The target was an ACT domain-containing protein from Pseudonocardiaceae.

Target sequence: MTSTLEAPADRRPARPAERDLVAQRGVTAHVSGGLDGTLRVVAMLRGRMYRVHDLTVEVRDGVVESRISATVSLTSAQADLLLERLRRMPAVVSADHG

Starting nanobody, numbered sequentially rather than by an antibody scheme: QVQLQESGGGLVAAGGSLRLSCAASGNGFIIIIMGWYRQAPGKERELVASIFYGGDTIYADSVKGRFTISRDNAKNTVYLAMASLKPEDTAVYYCAARYLERSGNLLRLNSESYYWGQGTQVTVSS

Backbone model:
């Protein structure tokens, strides 16, 4: 995968439906593995493809899950894809809208 | 605030090797992505290599097999081992990082953009 210094230009659909509009959308993930687990998830989110406006992590040790909350500029379809990607990560216990 | 300090640039003959280093310093941060970008005269800045928290790496096609990015987590330092250097590798190389601010158990996004070092010149002579 090759990346550039500038943010990638978003491709716009030919006719936006409400699902196709880019909006600031909340996602919350519960993550195992303490600090290490949270940083693996945040690194994926802060990769080149997501525009993250507000991100907080509450780190918990032991068997208690940490919480990641983020506001991301996404279409509805992109948000669904992000949640699917999160749910497939080994450290992610759950991920949902909001 | 994070400070990035590059080192290891210089003049080298074609076919030679160099190792760049970038040390991150400061308080209250955790780096999640570090990498190297380069800019040759008259060209746009381009990604050379990145390393993510957890160790995943990305390389530009033009450097695959010749350059290796690595990280020393204990020192917050990233390295770029450059081998089989060519004149077209001549550029200013910039260290770049994305990080979170840390306060106890809370981490917060500091910026949407990369934070950049000052750059180090690499010149490969024919």
């Amino acid at each position: 995968m090759t990346s550039t210094l500038e943010a990638p230009a978003d491709r716009r659909p030919a006719r936006p439906a409400e699902r196709d509009l880019v909006a600031q959308r909340g996602v919350t993930a519960h993550v195992s593995g303490g600090l290490d687990g949270t940083l693996r998830v945040v690194a994926m989110l802060r990769g080149r493809m997501y525009r993250v406006h507000d991100l907080t992590v509450e780190v918990r040790d032991g068997v208690v899950e940490s919480r990641i909350s983020a506001t991301v500029s996404l279409t509805s379809a992109q948000a669904d894809l992000l949640l699917e990607r999160l749910r497939r990560m080994p450290a992610v216990v759950s991920a949902d809208h909001g | 605030q994070v400070q990035l300090q590059e080192s290891g640039g210089g003049l080298v003959a074609a076919g030679g090797s160099l190792r760049l280093s970038c040390a991150a310093s400061g308080n209250g941060f955790i780096i999640i992505i570090m990498g190297w970008y380069r800019q040759a005269p008259g060209k746009e800045r381009e990604l050379v290599a990145s390393i993510f928290y957890g160790g995943d790496t990305i390389y530009a096609d033009s450097v695959k097999g010749r350059f290796t990015i690595s990280r020393d987590n204990a020192k917050n330092t990233v390295y770029l081992a450059m081998a089989s250097l060519k004149p077209e590798d001549t550029a200013v190389y910039y260290c770049a990082a994305r990080y979170l601010e840390r306060s106890g158990n809370l981490l917060r996004l500091n910026s949407e953009s990369y934070y950049w070092g000052q750059g180090t010149q690499v010149t490969v002579s024919s």

Each effect came from comparing predicted interfaces, so structures and outcomes alike were computed, not measured.

The first design made two swaps in the binder's CDR3, Arg102Ile+Asn105Trp. Arg102 had grazed target Leu35, and Asn105 had shared a backbone hydrogen bond with target Val59. The pair made predicted binding far worse, and the starting nanobody remained the incumbent. The variant could not be placed reliably on the target, and neither swap could be singled out.

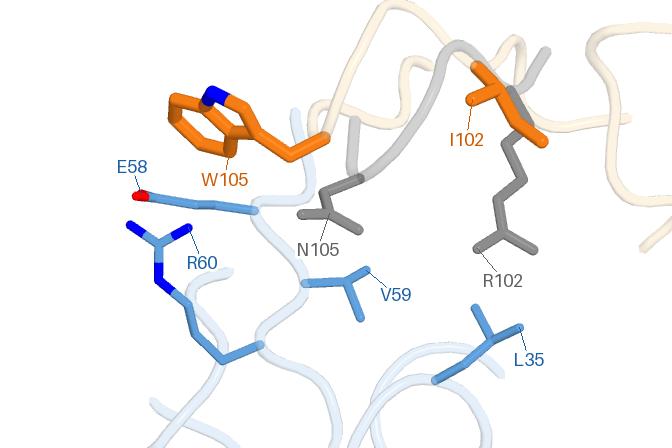
Arg102Ile+Asn105Trp near target Leu35, Glu58 and Val59, with old side chains in gray, new ones in orange and target residues in blue. Throughout, dashed lines are the polar contacts of just the one model drawn; the text goes by what most predictions agree on, which may be fewer bonds.

Arg102Leu changed only the arginine beside target Leu35. The binder bearing it was predicted to underperform the incumbent by a wide margin. No dependable binding mode emerged, and the arginine's marginal contact did not explain so large a loss.

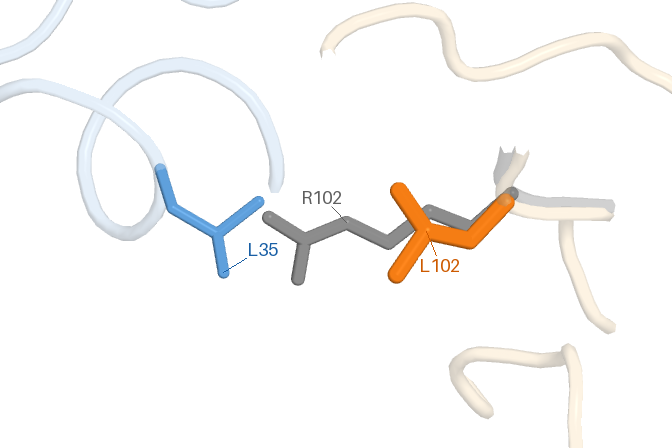
Arg102Leu beside target Leu35.

Leu109Ala shortened a CDR3 side chain that had rested against target Arg46, Val52 and Leu55. With this swap, recognition of the target was expected to deteriorate. Alanine kept the backbone hydrogen bond to Leu55 but lost the packing, and the backbone of binder Glu112 no longer bonded to Arg46. A methyl group was probably too small to fill the space.

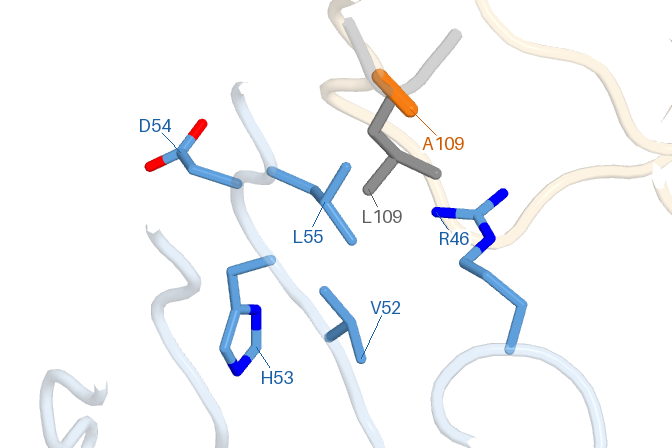
Leu109Ala among target Arg46, Val52 and Leu55.

Tyr53Ile replaced a CDR2 tyrosine that had hydrogen-bonded to target Asp36 and lain against Asp36, Leu39 and Arg40. In this variant, modelled recognition was far poorer. Its position on the target was uncertain, plausibly because isoleucine offered the helix neither a broad ring nor a hydroxyl.

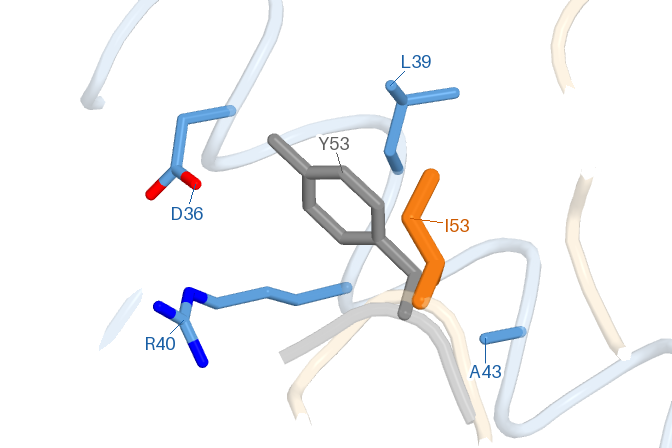
Tyr53Ile, overlaid on the incumbent's pose, with target Asp36, Leu39 and Arg40.

Leu100Phe enlarged the CDR3 residue that had touched target Val42. The swap made the nanobody a far worse binder in the prediction. No trustworthy complex was obtained, although a rigid aromatic ring may have fitted poorly where leucine had met the helix.

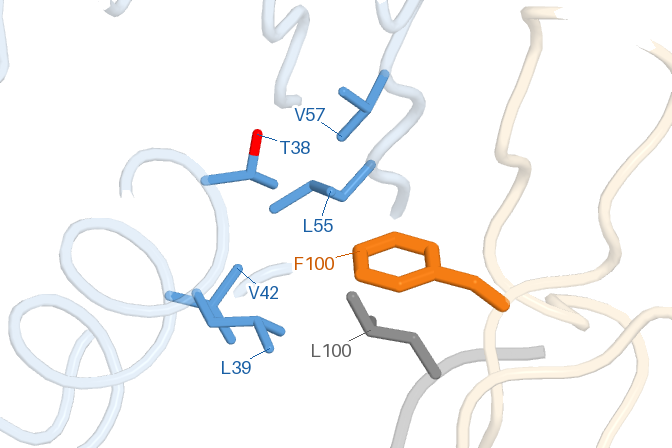
Leu100Phe near target Leu39, Val42 and Leu55.

Ile32Thr+Leu100Lys altered two binder residues that had both contacted target Val42, with Ile32 of CDR1 also reaching target Arg46. This design fell far short of the incumbent in computed binding. Its contacts could not be assigned. Polar and charged groups probably suited the surface around Val42 poorly, but their separate effects were unknown.

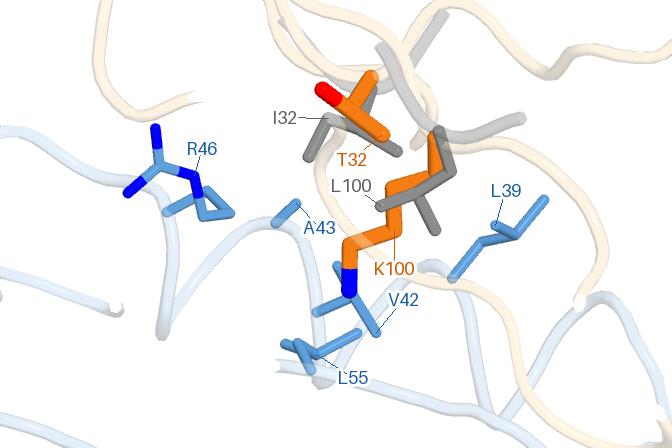
Ile32Thr+Leu100Lys, overlaid on the incumbent's pose, with target Val42 and Arg46.

Ile30Leu exchanged a CDR1 residue, previously nestled against target Leu35 and Leu39, for its isomer. Once the swap was made, predicted recognition deteriorated sharply. The binder had no well-defined placement. Since size and hydrophobicity hardly changed, the branching of isoleucine may have mattered for the fit or for the loop's shape.

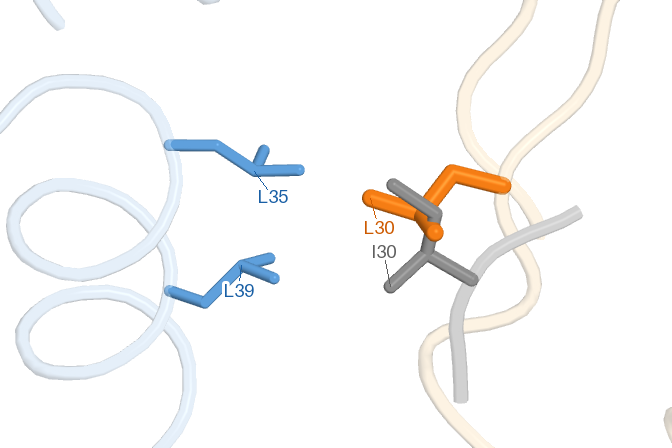
Ile30Leu beside target Leu35 and Leu39.

Tyr53Gly+Ile58Asn removed the ring that had covered target Asp36, Leu39 and Arg40, and changed a CDR2 residue with no lasting target contact. In this variant, computed recognition was much poorer. No reliable arrangement was found. Loss of the tyrosine seemed the likelier cause, though an indirect effect of Ile58Asn could not be excluded.

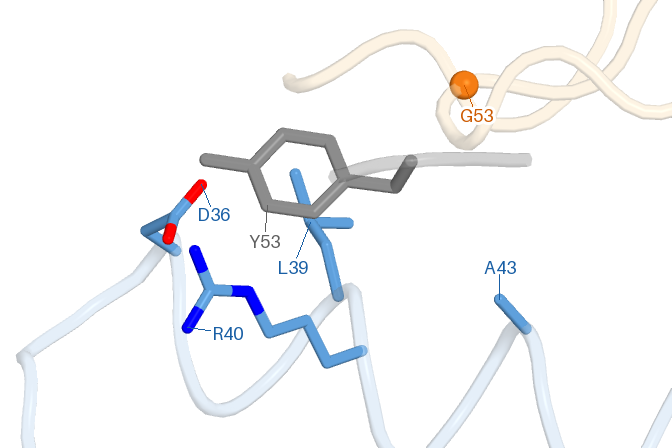
Tyr53Gly with target Asp36, Leu39 and Arg40.

Arg108Tyr replaced a CDR3 arginine that had leaned on Thr56 in a target strand. It made modelled binding far worse. The complex was too uncertain to interpret, and the original contact with Thr56 offered no clear explanation.

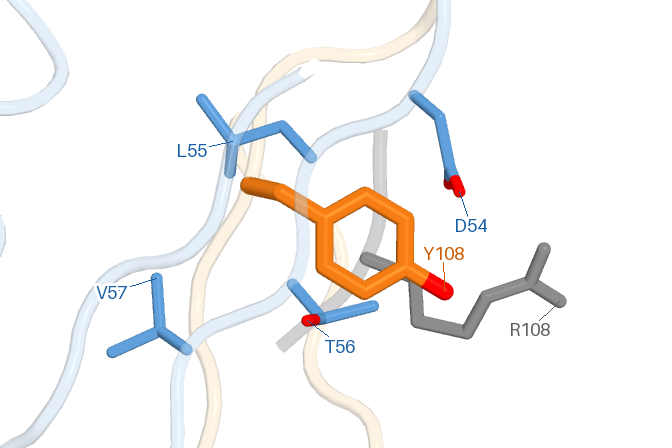
Arg108Tyr, overlaid on the incumbent's pose, with target Asp54 and Thr56.

Tyr53Ser put a small hydroxyl-bearing residue in place of the tyrosine bonded to target Asp36. The resulting binder was predicted to trail the incumbent badly. It settled into no convincing position. A hydroxyl alone appeared insufficient, presumably because serine lacked the reach and packing surface of the ring.

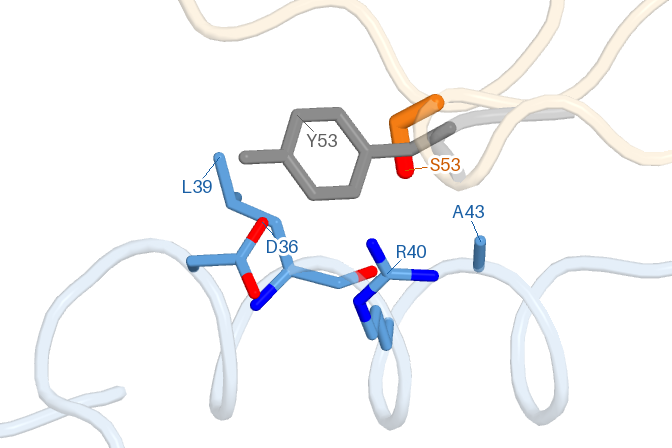
Tyr53Ser, overlaid on the incumbent's pose, with target Asp36, Leu39 and Arg40.

Phe52Asn+Leu107Met involved both CDR2 and CDR3. Phe52 had covered target Ala43 and Gly47, while Leu107 had paired its backbone with target Val57 and touched Val57 and Val59. With both swaps made, recognition was expected to decline steeply. The binding geometry was unresolved. Either the loss of an aromatic face or the greater flexibility of methionine could have contributed.

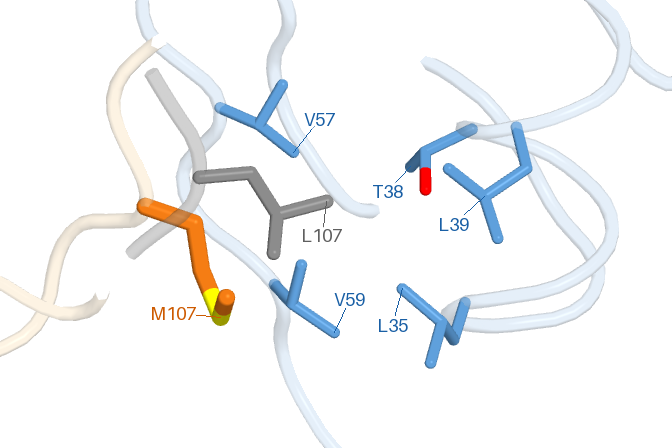
Leu107Met near target Val57 and Val59.

Arg98Asn+Leu100Tyr changed two CDR3 residues. Arg98 had hydrogen-bonded to the backbone of target Arg46 and Gly47 while lying against the similarly charged Arg46, and Leu100 had touched target Val42. Predicted recognition in this variant was far poorer. No contacts could be read with confidence. The result echoed Leu100Phe, suggesting that a ring was unwelcome there, but Arg98Asn was not tested alone.

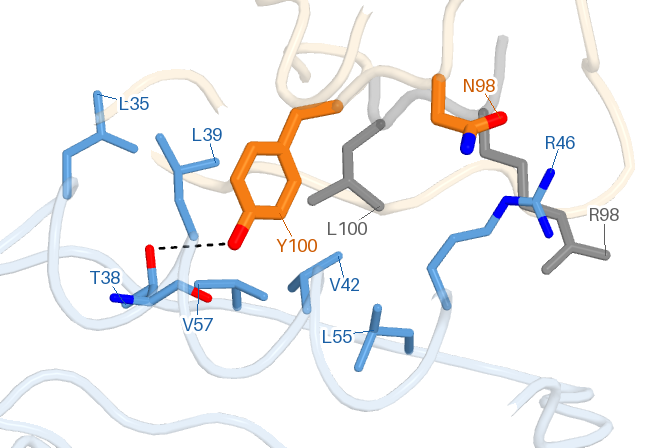
Arg98Asn+Leu100Tyr near target Val42, Arg46 and Leu55.

Ile32Glu+Tyr53Lys introduced charges where the isoleucine had met target Val42 and Arg46 and the tyrosine had met target Asp36, Leu39 and Arg40. Together they made computed binding far worse. The binder could not be located with any certainty. Although each new residue had an opposite charge nearby on the target, this apparently did not repay the lost packing.

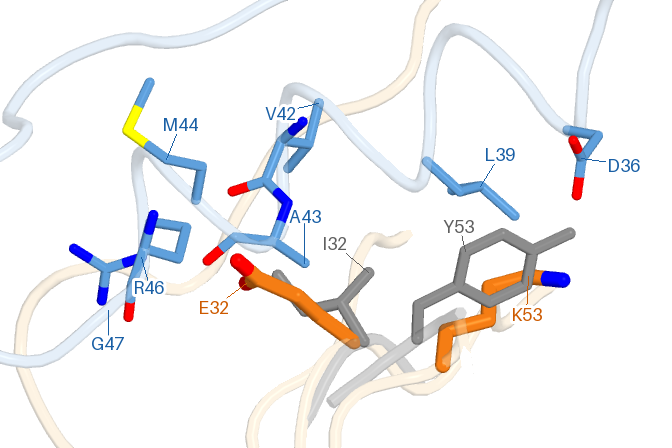
Ile32Glu+Tyr53Lys, overlaid on the incumbent's pose, with target Asp36, Val42 and Arg46.

Tyr53Lys was then made alone, at the tyrosine facing target Asp36. The binder bearing it greatly underperformed the incumbent in the prediction. Again no credible binding mode appeared. A flexible cation seemed no better a substitute for the ring and its hydroxyl than isoleucine or serine had been.

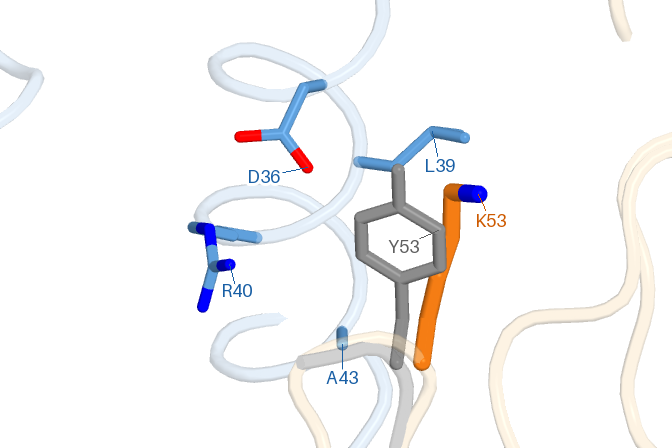
Tyr53Lys, overlaid on the incumbent's pose, with target Asp36, Leu39 and Arg40.

Ile33Glu+Asn110Thr changed a CDR1 isoleucine that had rested on target Arg46 and a CDR3 asparagine without a persistent target contact. With these swaps, predicted recognition improved, and the design became the incumbent. Glu33 formed a salt bridge with Arg46, while Thr110 only brushed target Val52, His53 and Asp54. Binder Phe52 traded target Ala43 for Arg46, and binder Asn105 and Ser111 gained hydrogen bonds to the target backbone at Val59 and His53, respectively. Binder Arg98 lost its bond to the Arg46 backbone, and binder Leu100 left target Val42. Pairing an acid with Arg46 was the most plausible source of the gain, although neither swap was isolated.

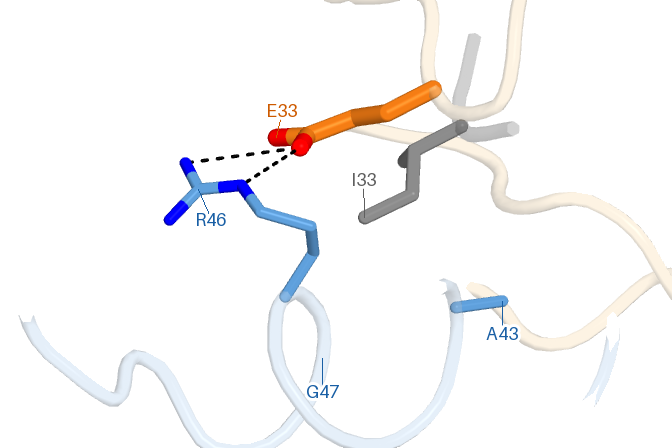
Ile33Glu beside target Ala43, Arg46 and Gly47.

Leu109Arg, made on this new background, replaced the leucine lying against target Val52 and Leu55. In this variant, modelled recognition was far poorer. Arg109 kept the backbone bond to Leu55 but brought its charge close to target Arg46, and the binder shifted. Binder Arg108 lost a salt bridge with target Asp54 and its contact with Thr56, and binder Ser111 lost its bond to target His53. Repulsion from Arg46 probably disturbed this stretch of CDR3.

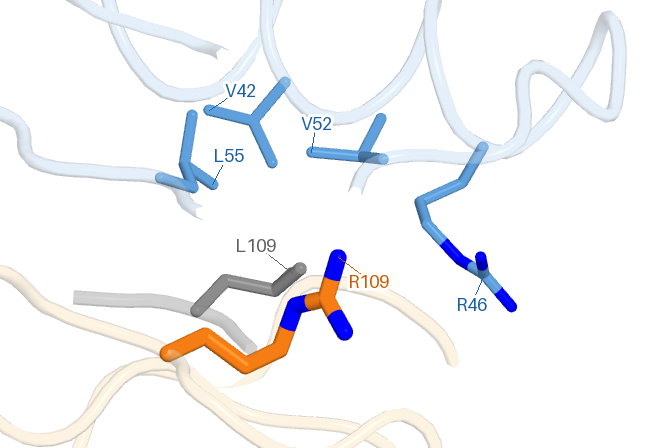
Leu109Arg among target Arg46, Val52 and Leu55.

Leu109Gln put a neutral polar side chain at the same site by target Val52 and Leu55. It left predicted binding about the same, and the incumbent kept its leucine. Gln109 retained the packing and backbone bond with Leu55 and hydrogen-bonded to target Arg46 and the Val52 backbone. Binder Leu100 regained target Val42, but the binder lost the Glu33 salt bridge and the Ser111 bond to target His53. Gains and losses seemed to cancel, suggesting that the site tolerated an uncharged polar residue of roughly leucine's size.

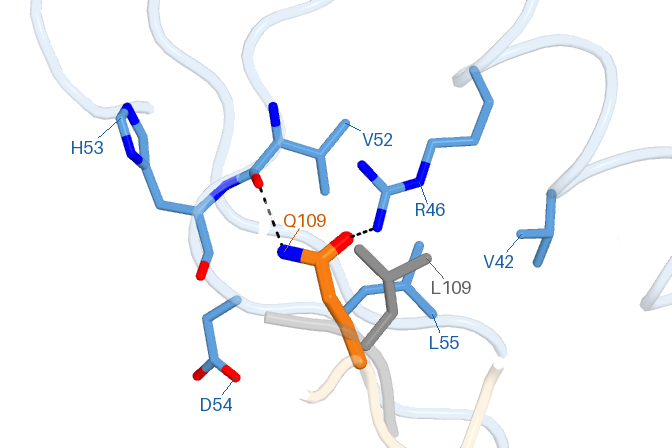
Leu109Gln among target Arg46, Val52 and Leu55.

Arg98Val replaced the binder arginine that still lay against target Arg46. The binder bearing it was predicted to outperform the incumbent and took its place. Val98 preserved the contact with Arg46 without the positive charge. Binder Leu100 returned to target Val42, and binder Glu112 gained a backbone hydrogen bond to Arg46 and a salt bridge with target Arg51, while binder Ser111 lost its bond to target His53. Relief of repulsion between the arginines was the likely reason.

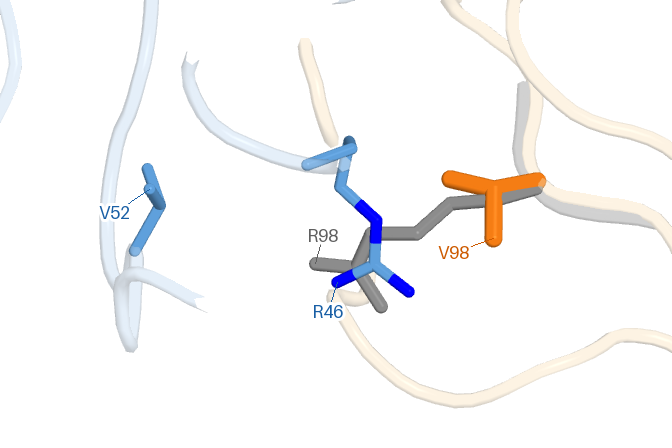
Arg98Val near target Arg46 and Val52.

Tyr53Ile+Glu112Arg changed the tyrosine on target Asp36, Leu39 and Arg40 and reversed the charge of the glutamate that had engaged target Arg46, Arg51 and the Val52 backbone. With both made, computed recognition deteriorated greatly, and neither was kept. Ile53 touched only target Ala43, and Arg112 had no sustained contact. Binder Tyr114 gained packing and a hydrogen bond with Arg46, while binder Leu109 lost contact with Val52. Both swaps probably removed useful interactions, but Tyr53Ile had already been very costly alone, so the share due to Glu112Arg remained unknown.

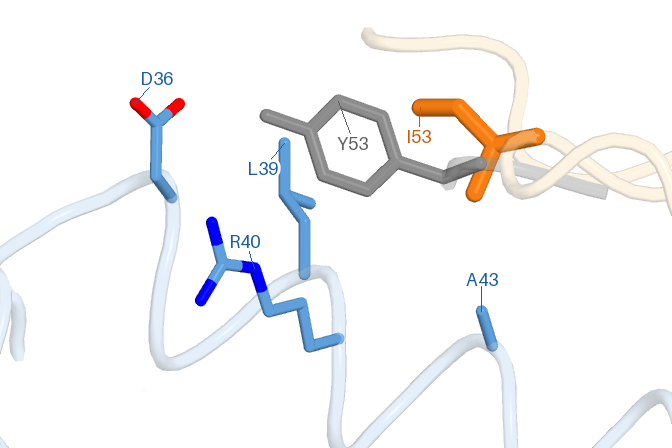
Tyr53Ile with target Asp36, Leu39, Arg40 and Ala43.

The best design overall carried Ile33Glu+Arg98Val+Asn110Thr. Its interface was modelled with confidence, and it was predicted to bind far better than the starting nanobody.

Final sequence: QVQLQESGGGLVAAGGSLRLSCAASGNGFIIIEMGWYRQAPGKERELVASIFYGGDTIYADSVKGRFTISRDNAKNTVYLAMASLKPEDTAVYYCAAVYLERSGNLLRLTSESYYWGQGTQVTVSS

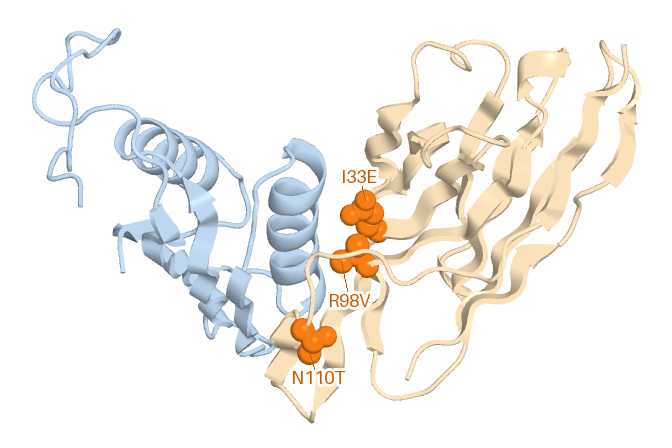
The final complex, with the target in pale blue, the binder in pale orange and the side chains of Ile33Glu+Arg98Val+Asn110Thr as orange spheres.

Taken together, the predictions favored a binder that complemented target Arg46, with an acid at binder position 33, a small nonpolar residue at 98, and Ile32 and Phe52 packed alongside. Nearby, binder Glu112 supplied a negative charge for target Arg51. Arginine at binder position 98 or 109, close to Arg46, was disfavored.

Along the target helix, the predictions favored Ile30, Tyr53 and Leu100 in the binder. Shape appeared to count as much as hydrophobicity, since even leucine at 30 or phenylalanine at 100 was costly, and no tested substitute at 53 matched the tyrosine's ring and hydroxyl.

Along the target strand, they favored keeping the backbone hydrogen bonds from binder positions 105, 107 and 109 to target Val59, Val57 and Leu55. Position 109 called for a medium-sized, uncharged side chain, either leucine or glutamine, rather than alanine. Binder Arg102 and Arg108 were also best retained, as their modest contacts understated the predicted cost of the swaps tried there.